The starting design is an antibody Fv that sits on a mostly helical surface of a BON domain-containing protein from a Gemmataceae bacterium.

Target: MTLDTHECRIDPGCQEILDELEARVRNSLGGRLQDFRILRQDGCLILQGRATSYYVKQLAQHHVQACSELPVLANDIEVV

Starting design: VH: EVQLVESGGGLVKPGGSLKLSCAASGFTFDDYYMSWVRQTPEKRLEWVAMIDQLGFVQYYPDSVKGRFTISRDNAKNTLYLQMSSLRSEDTAMYYCARNDDDFNFDYWGQGTLVTVSA VL: DIQMTQSPASQSASLGESVTITCLASQTIKGGIAWYQQKPGKSPQLLIYASSNLADGVPSRFSGSGSGTKFSFKISSLQAEDFVSYYCQQNHRLSTTFGGGTKLEIK

Predicted complex (target, then binder):
Amino acid sequence: MTLDTHECRIDPGCQEILDELEARVRNSLGGRLQDFRILRQDGCLILQGRATSYYVKQLAQHHVQACSELPVLANDIEVV
Amino acid sequence: EVQLVESGGGLVKPGGSLKLSCAASGFTFDDYYMSWVRQTPEKRLEWVAMIDQLGFVQYYPDSVKGRFTISRDNAKNTLYLQMSSLRSEDTAMYYCARNDDDFNFDYWGQGTLVTVSA
Amino acid sequence: DIQMTQSPASQSASLGESVTITCLASQTIKGGIAWYQQKPGKSPQLLIYASSNLADGVPSRFSGSGSGTKFSFKISSLQAEDFVSYYCQQNHRLSTTFGGGTKLEIK
Repeated sequence: MTLDTHECRIDPGCQEILDELEARVRNSLGGRLQDFRILRQDGCLILQGRATSYYVKQLAQHHVQACSELPVLANDIEVV
Repeated sequence: EVQLVESGGGLVKPGGSLKLSCAASGFTFDDYYMSWVRQTPEKRLEWVAMIDQLGFVQYYPDSVKGRFTISRDNAKNTLYLQMSSLRSEDTAMYYCARNDDDFNFDYWGQGTLVTVSA
Repeated sequence: DIQMTQSPASQSASLGESVTITCLASQTIKGGIAWYQQKPGKSPQLLIYASSNLADGVPSRFSGSGSGTKFSFKISSLQAEDFVSYYCQQNHRLSTTFGGGTKLEIK
């Protein structure tokens, strides 16, 4: 099987930009998303937090992907 | 009382463009996600766009991605849908809808008809 | 996308009877679904959210239940105004999708 996996692109985004994006996602999803964090690892992003639904988890990832040039390596948001 | 009033529908040829508007009143507009939902002549309902409270992020199904753009002007309490590269299958009644906390559509406008025909 | 298969597509019933409409999801849904009513010539209106909660102003003769892949919507003691169309909707995964609708007709 030859699945195209997105190669992590190295784009060393400024930490201030990530902190701003993190705050925007928290504000956009409110209490539906708790303890949300964006971690940078080797030019990629890892998402953490707790979401009220898979729908919310997907909205958070989409928001980050739409606003960041760094790829999301893993979405570790827990659906509770 | 929540009110949503759509406008801008009409007849357009395939490949054409059209911009819909939705005037909102009776609630704090920038506290809410907003959506466009369409109903085909066969009466099927299809979600076509959603935008967050301040317009930072937009969401689309694959069927319209790249052709439709949702936007909002919170100073004017107005939601927009810019449609381009229209196809006959885009013919539908287009509703403006407010999203609740669970992303259901708790209030709908009356709709505006878009007809795409050669 | 999650497909919502709504049945029946149409159903006849008499005043005072009860009816049940079903939506089957193509994948397990964690969380609830919504149900909408649409009168002819009008936009849909939210009736039920999170599978079983009535929206404001909705009469208690409407109810919803279900989990996993099967969801039910019931109208008890049908009134004349209830003979209209009904739709289910899932918000488990993006993109949100609707069932194909059920038209309820007076016998």

All structures and binding changes here are computed, and none is confirmed by measurement. Numbering is sequential along each chain, with no antibody scheme. Binder residues are marked VH or VL, and unmarked residues are the target's.

VH Tyr33, VH Asp52 and VH Gln53 hydrogen-bond to Ser28, and VH Asp101 forms a salt bridge with Arg32. VH Tyr59, VH Phe103, VL His92 and VL Leu94 rest against the helical stretch from Tyr54 to His63. Each round mutates the incumbent, the best design so far.

## Round 1: VH 33, VL 93 and 94

The mutations are VH tyrosine 33 to aspartate, VL arginine 93 to serine and VL leucine 94 to phenylalanine. The tyrosine holds Ser28, the arginine only grazes the target, and the leucine lies against Tyr55, Gln58 and Leu59. The variant is predicted to bind far worse. The aspartate turns to Arg32 and Tyr55, the pose shifts, and three other VH residues lose hydrogen bonds, which probably outweighs the new contacts.

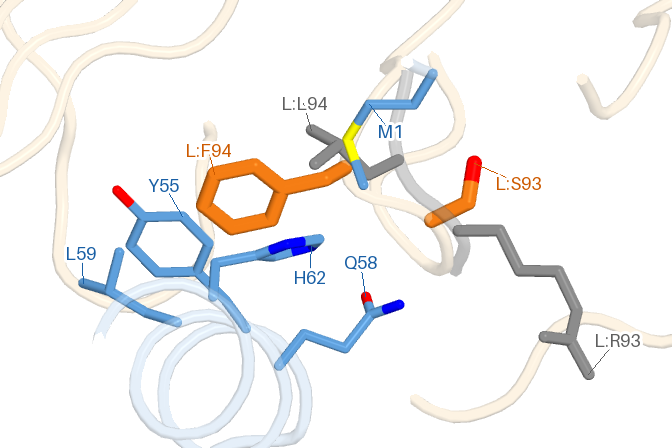
VL leucine 94 to phenylalanine and arginine 93 to serine near Tyr55, Gln58, Leu59 and His62, with old side chains (gray) overlaid on the new pose, new ones orange and target residues blue. The close-ups each come from a single predicted structure, whose polar contacts are dashed; only those that persist from model to model count as bonds in the text.

## Round 2: VL 94

VL leucine 94 to phenylalanine now comes alone, at the same contact with Tyr55, Gln58 and Leu59. This binder is expected to bind far less avidly than the incumbent. The ring reaches His62, but VH Gln58 and VH Tyr59 lose their hydrogen bonds to the helix, suggesting that it crowds a spot both chains share.

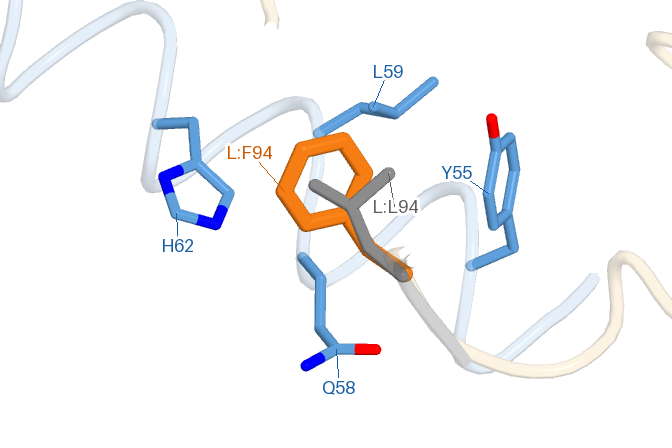
VL leucine 94 to phenylalanine beside Tyr55, Gln58, Leu59 and His62.

## Round 3: VH 33 and 59, VL 94

VL leucine 94 to phenylalanine is joined by VH tyrosine 33 to histidine, at Ser28, and VH tyrosine 59 to valine, at Leu59 and His62. The predicted outcome against the incumbent is a loss. The histidine only brushes Ser28 and the valine keeps just His62, so both seem too short to replace tyrosine.

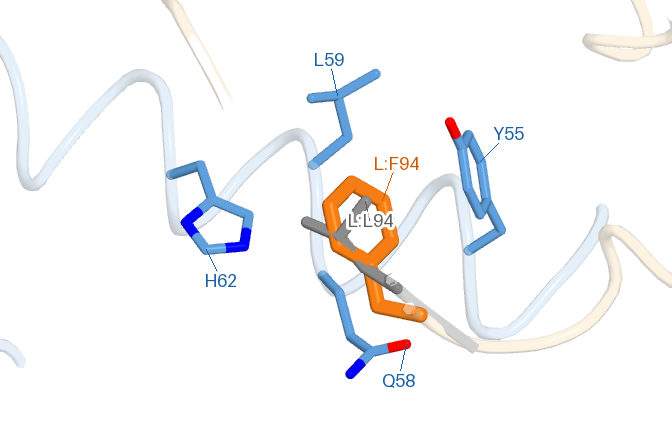
VL leucine 94 to phenylalanine with Tyr55, Gln58, Leu59 and His62.

## Round 4: VH 33 and 59

VH tyrosine 33 to phenylalanine and VH tyrosine 59 to phenylalanine remove the hydroxyls that bond to Ser28 and the Leu59 backbone. As modelled, this is a loss for binding. VH Phe59 stays packed, while VH Phe33 hardly meets the target. At least one hydroxyl probably matters.

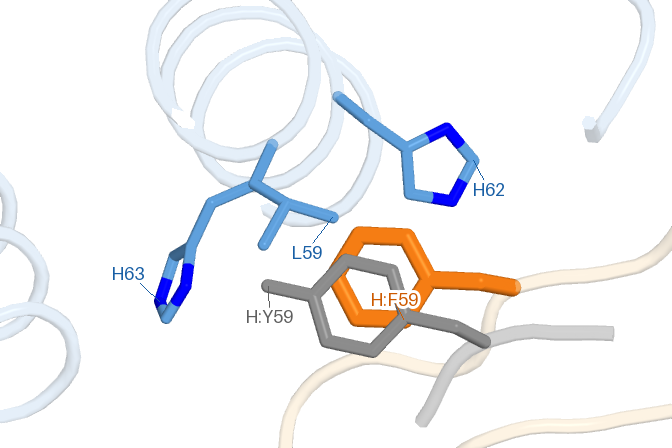
VH tyrosine 59 to phenylalanine near Leu59, His62 and His63.

## Round 5: VH 58 and 101

VH glutamine 58 to valine alters a residue whose backbone bonds to His62, and VH aspartate 101 to tyrosine replaces the partner of Arg32. The variant is predicted to bind worse. The valine makes no lasting contact, and the tyrosine holds Arg32 without a salt bridge. Either could be responsible.

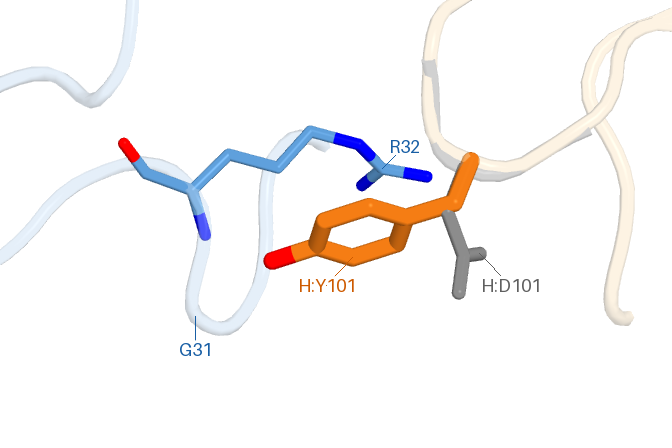
VH aspartate 101 to tyrosine beside Gly31 and Arg32.

## Round 6: VH 50 and 53, VL 92

VH methionine 50 to valine, VH glutamine 53 to histidine and VL histidine 92 to tyrosine replace residues resting on Leu59, Ser28 and Tyr54, respectively. Binding is expected to be far weaker than the incumbent's. VH His53 keeps Ser28, but VL Tyr92 loses a backbone bond to Tyr55, and both VH Val50 and VH Tyr59 come away from Leu59. A looser hold on the helix is the likely cost.

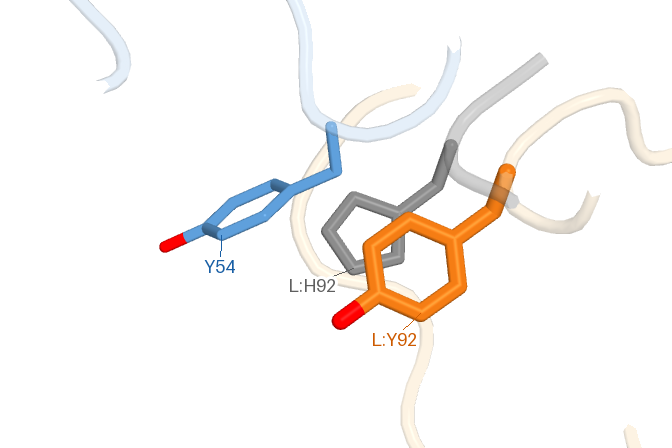
VL histidine 92 to tyrosine next to Tyr54.

## Round 7: VH 58

VH glutamine 58 to tyrosine changes a residue that meets His62 through its backbone. The computed outcome against the incumbent is a large loss. The tyrosine finds no stable contact. Valine also lost this bond, so the side chain may help position the backbone, though contacts alone hardly explain so large a drop.

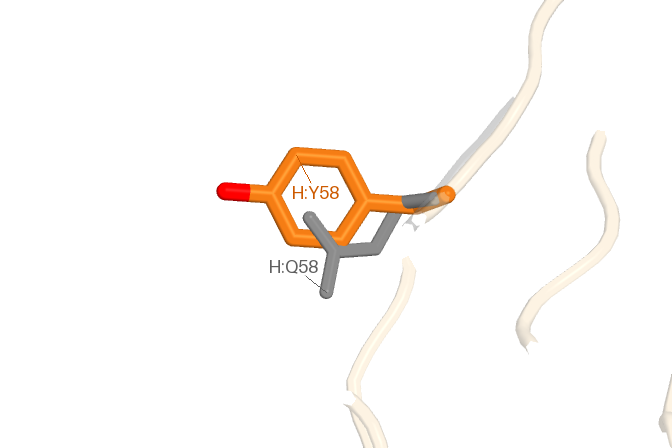
VH glutamine 58 to tyrosine, with no target residue near enough to draw.

## Round 8: VL 91

VL asparagine 91 to leucine replaces a polar side chain that only skims Tyr55. The prediction is a gain for binding, and the mutation is carried forward. The leucine settles against Tyr55, and VL Leu94 now reaches His62. A nonpolar group of similar size probably suits the aromatic ring better than an amide.

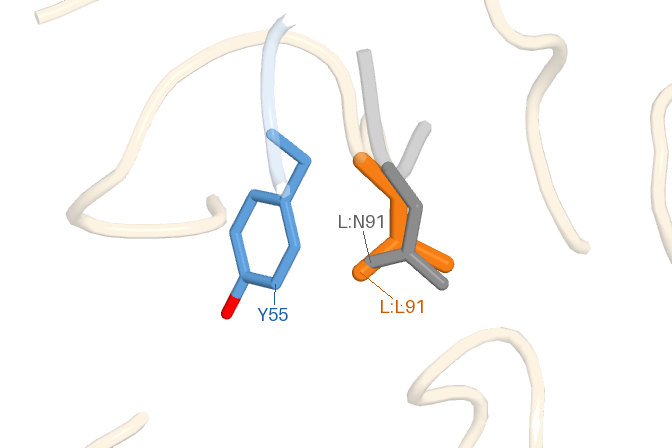
VL asparagine 91 to leucine beside Tyr55.

## Round 9: VL 93

VL arginine 93 to serine removes a charge in glancing contact with Tyr55 and Gln58. The variant is predicted to bind about equally, so the incumbent stays. Serine is just as peripheral, and although some VH contacts rearrange, the arginine appears dispensable.

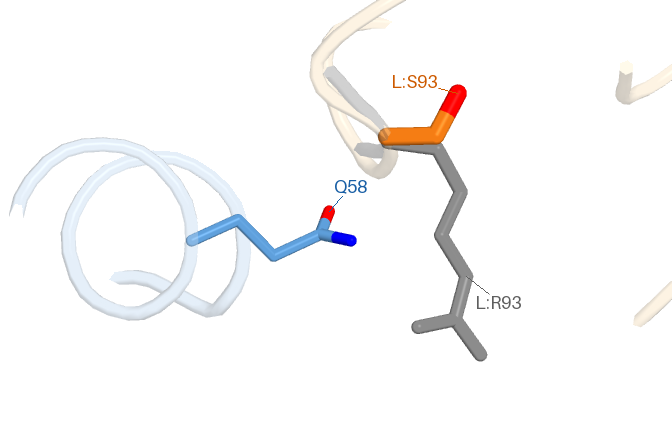
VL arginine 93 to serine near Gln58.

## Round 10: VH 52 and 57, VL 94

VH aspartate 52 to tyrosine, VH valine 57 to glutamine and VL leucine 94 to histidine alter contacts with Ser28, His63 and the helix around Gln58, respectively. This binder is expected to bind far less avidly than the incumbent. It cannot be placed reliably on the target, so contacts offer no explanation.

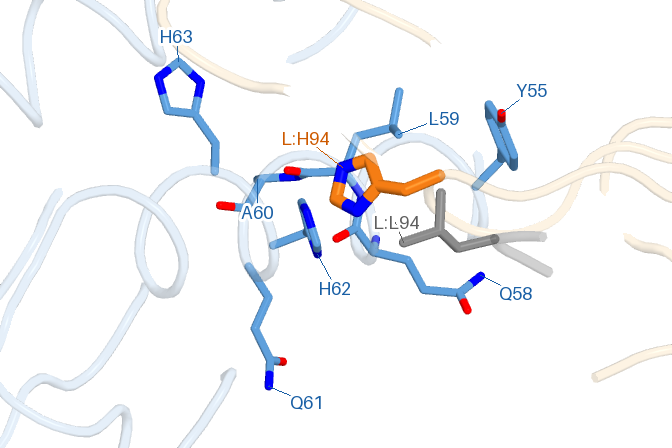
VL leucine 94 to histidine, overlaid on the earlier pose near Tyr55, Gln58, Leu59 and His62.

## Round 11: VH 56, VL 93 and 94

VH phenylalanine 56 to glutamine, at Arg24, comes with VL arginine 93 to serine and VL leucine 94 to isoleucine, along the helix from Tyr55 to His62. The predicted outcome is a gain, and all three enter the incumbent. The glutamine still lies on Arg24, the isoleucine covers Gln58, Leu59 and His62, and VH Tyr33 gains a bond to Ser28. Serine alone was neutral, which points toward the other two without separating them.

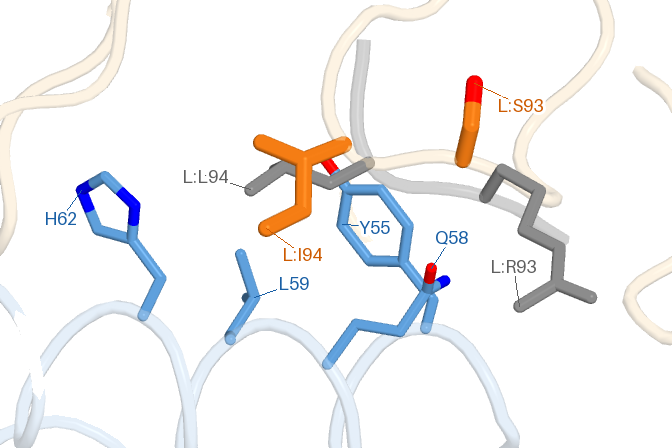
VL leucine 94 to isoleucine and arginine 93 to serine with Tyr55, Gln58, Leu59 and His62.

## Round 12: VH 59

VH tyrosine 59 to isoleucine replaces the ring spanning Leu59 and His62. As modelled, this is a loss for binding. Like valine earlier, isoleucine reaches only His62. New contacts from VH Tyr33 and VH Gln53 apparently cannot make up for the shorter reach.

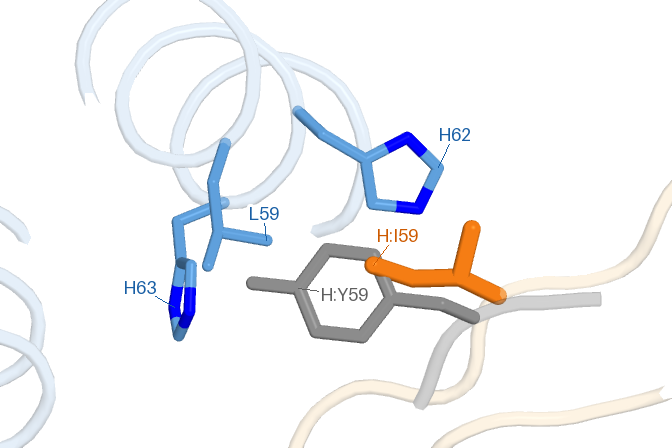
VH tyrosine 59 to isoleucine near Leu59, His62 and His63.

## Round 13: VH 56, VL 92

VH glutamine 56 to phenylalanine restores the original residue at Arg24, while VL histidine 92 to tyrosine changes the ring on Tyr54. The variant is predicted to bind worse. Both positions keep their contacts, and VH Tyr33 loses a bond to Ser28, but which mutation is responsible is unclear.

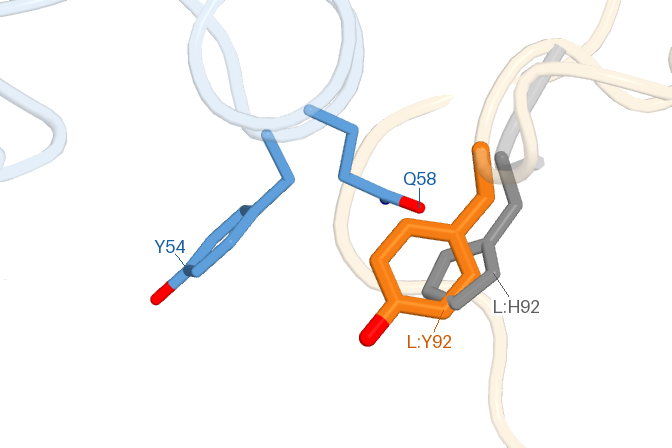
VL histidine 92 to tyrosine beside Tyr54 and Gln58.

## Round 14: VH 59, VL 93 and 94

The mutations are VH tyrosine 59 to phenylalanine, VL serine 93 to glutamine and VL isoleucine 94 to glutamate. The serine is peripheral, while the other two both touch Leu59 and His62. Binding is expected to be weaker than the incumbent's. The glutamate bonds to His62, but VH Asp52 lets go of Ser28. Placing a charge against nonpolar Leu59 may also cost something.

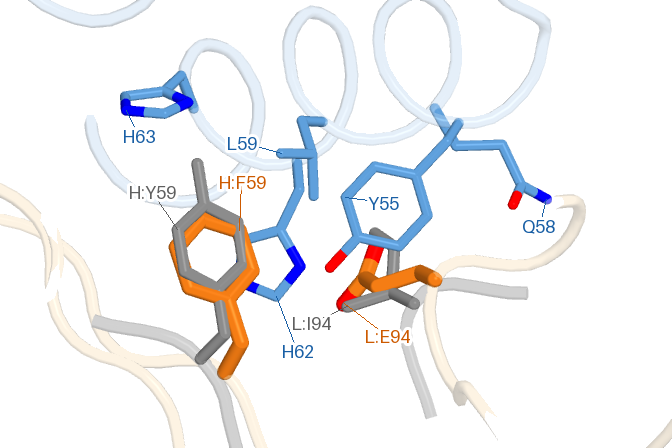
VL isoleucine 94 to glutamate and VH tyrosine 59 to phenylalanine near Gln58, Leu59 and His62.

## Round 15: VH 101, VL 30

VH aspartate 101 to glutamate lengthens the partner of Arg32, and VL lysine 30 to aspartate reverses a charge lying against Tyr54. The computed outcome is a wash, and neither is kept. The salt bridge disappears while VL Asp30 gains a bond to the Tyr54 backbone, so the effects may cancel.

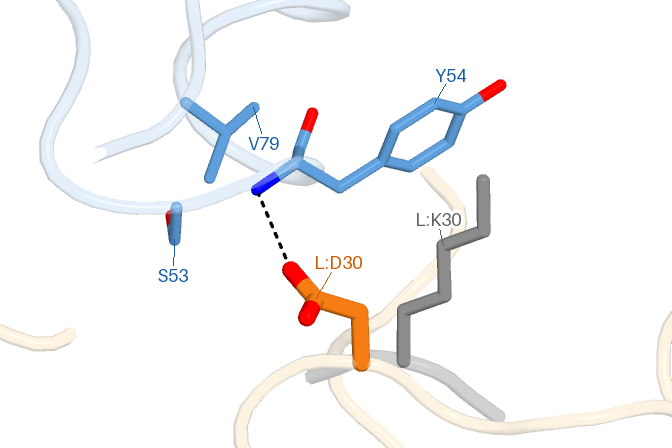
VL lysine 30 to aspartate with Ser53, Tyr54 and Val79.

## Round 16: VL 92

VL histidine 92 to tryptophan enlarges a residue that leans on Tyr54 and bonds to Gln58 through its backbone. The prediction is a large loss for binding. Both contacts survive and so do not explain it, though the indole may be too bulky here.

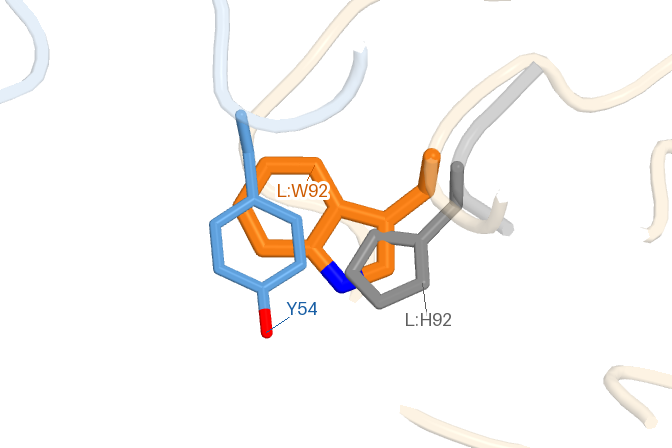
VL histidine 92 to tryptophan next to Tyr54.

## Round 17: VH 56, VL 95

VH glutamine 56 to tryptophan changes the residue on Arg24, and VL serine 95 to proline changes one with no lasting target contact. The variant is predicted to bind better and becomes the incumbent. The tryptophan spans Arg24 and Asn27. VL Ile94 moves from Leu59 and His62 to Tyr55, while VL His92 and VH Tyr59 regain bonds to the helix backbone. Broader packing, a loop stiffened by proline, or both may be at work.

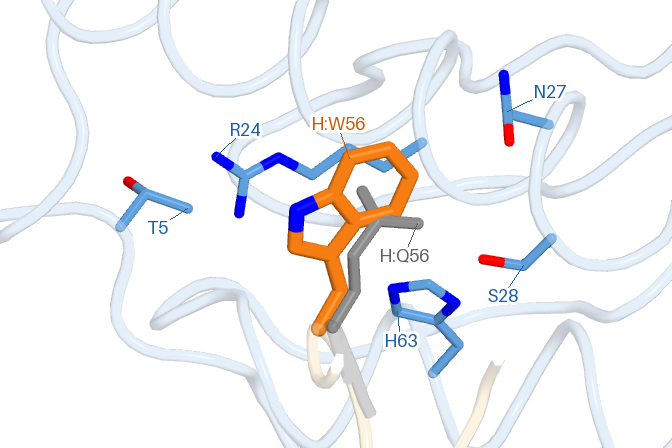
VH glutamine 56 to tryptophan near Arg24, Asn27 and Ser28.

## The resulting design

The best design overall carries VH Trp56, VL Leu91, VL Ser93, VL Ile94 and VL Pro95. It has a confidently modelled interface and is predicted to bind far better than the start.

Final design: VH: EVQLVESGGGLVKPGGSLKLSCAASGFTFDDYYMSWVRQTPEKRLEWVAMIDQLGWVQYYPDSVKGRFTISRDNAKNTLYLQMSSLRSEDTAMYYCARNDDDFNFDYWGQGTLVTVSA VL: DIQMTQSPASQSASLGESVTITCLASQTIKGGIAWYQQKPGKSPQLLIYASSNLADGVPSRFSGSGSGTKFSFKISSLQAEDFVSYYCQQLHSIPTTFGGGTKLEIK

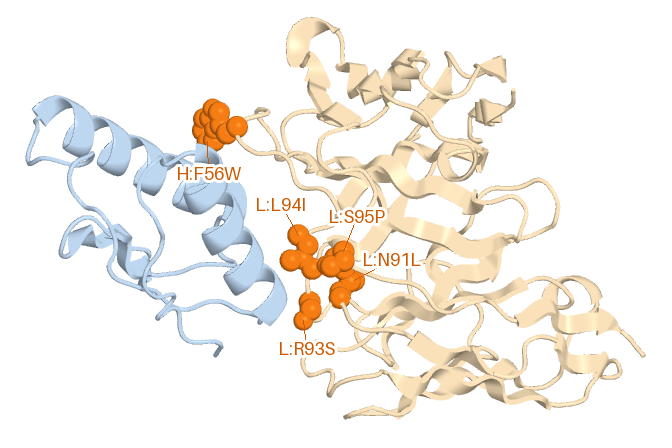
The final complex, with the target pale blue, the binder pale orange and side chains that differ from the start as orange spheres.

The predictions favor a binder that holds Ser28 and Arg32 with polar groups and covers Tyr55 and Leu59 with nonpolar ones. On the polar side, that means keeping VH Tyr33, VH Asp52, VH Gln53 and VH Asp101, although these were only mutated in combinations. Along the helix, VH Met50 and VH Phe103 supply packing, VH 59 does best as tyrosine, and VL 91 and VL 94 suit medium aliphatic side chains. VL Leu91 is the only gain traced to a single mutation, while VH Trp56 and VL Pro95 are favored as a pair and VL 93 tolerates serine.

The predictions disfavor shorter side chains at VH 59 and stripping the hydroxyls from both VH Tyr33 and VH Tyr59. The clearest things to avoid are phenylalanine at VL 94, tryptophan at VL 92 and tyrosine at VH 58, each of which adds aromatic bulk and brings a large predicted loss on its own.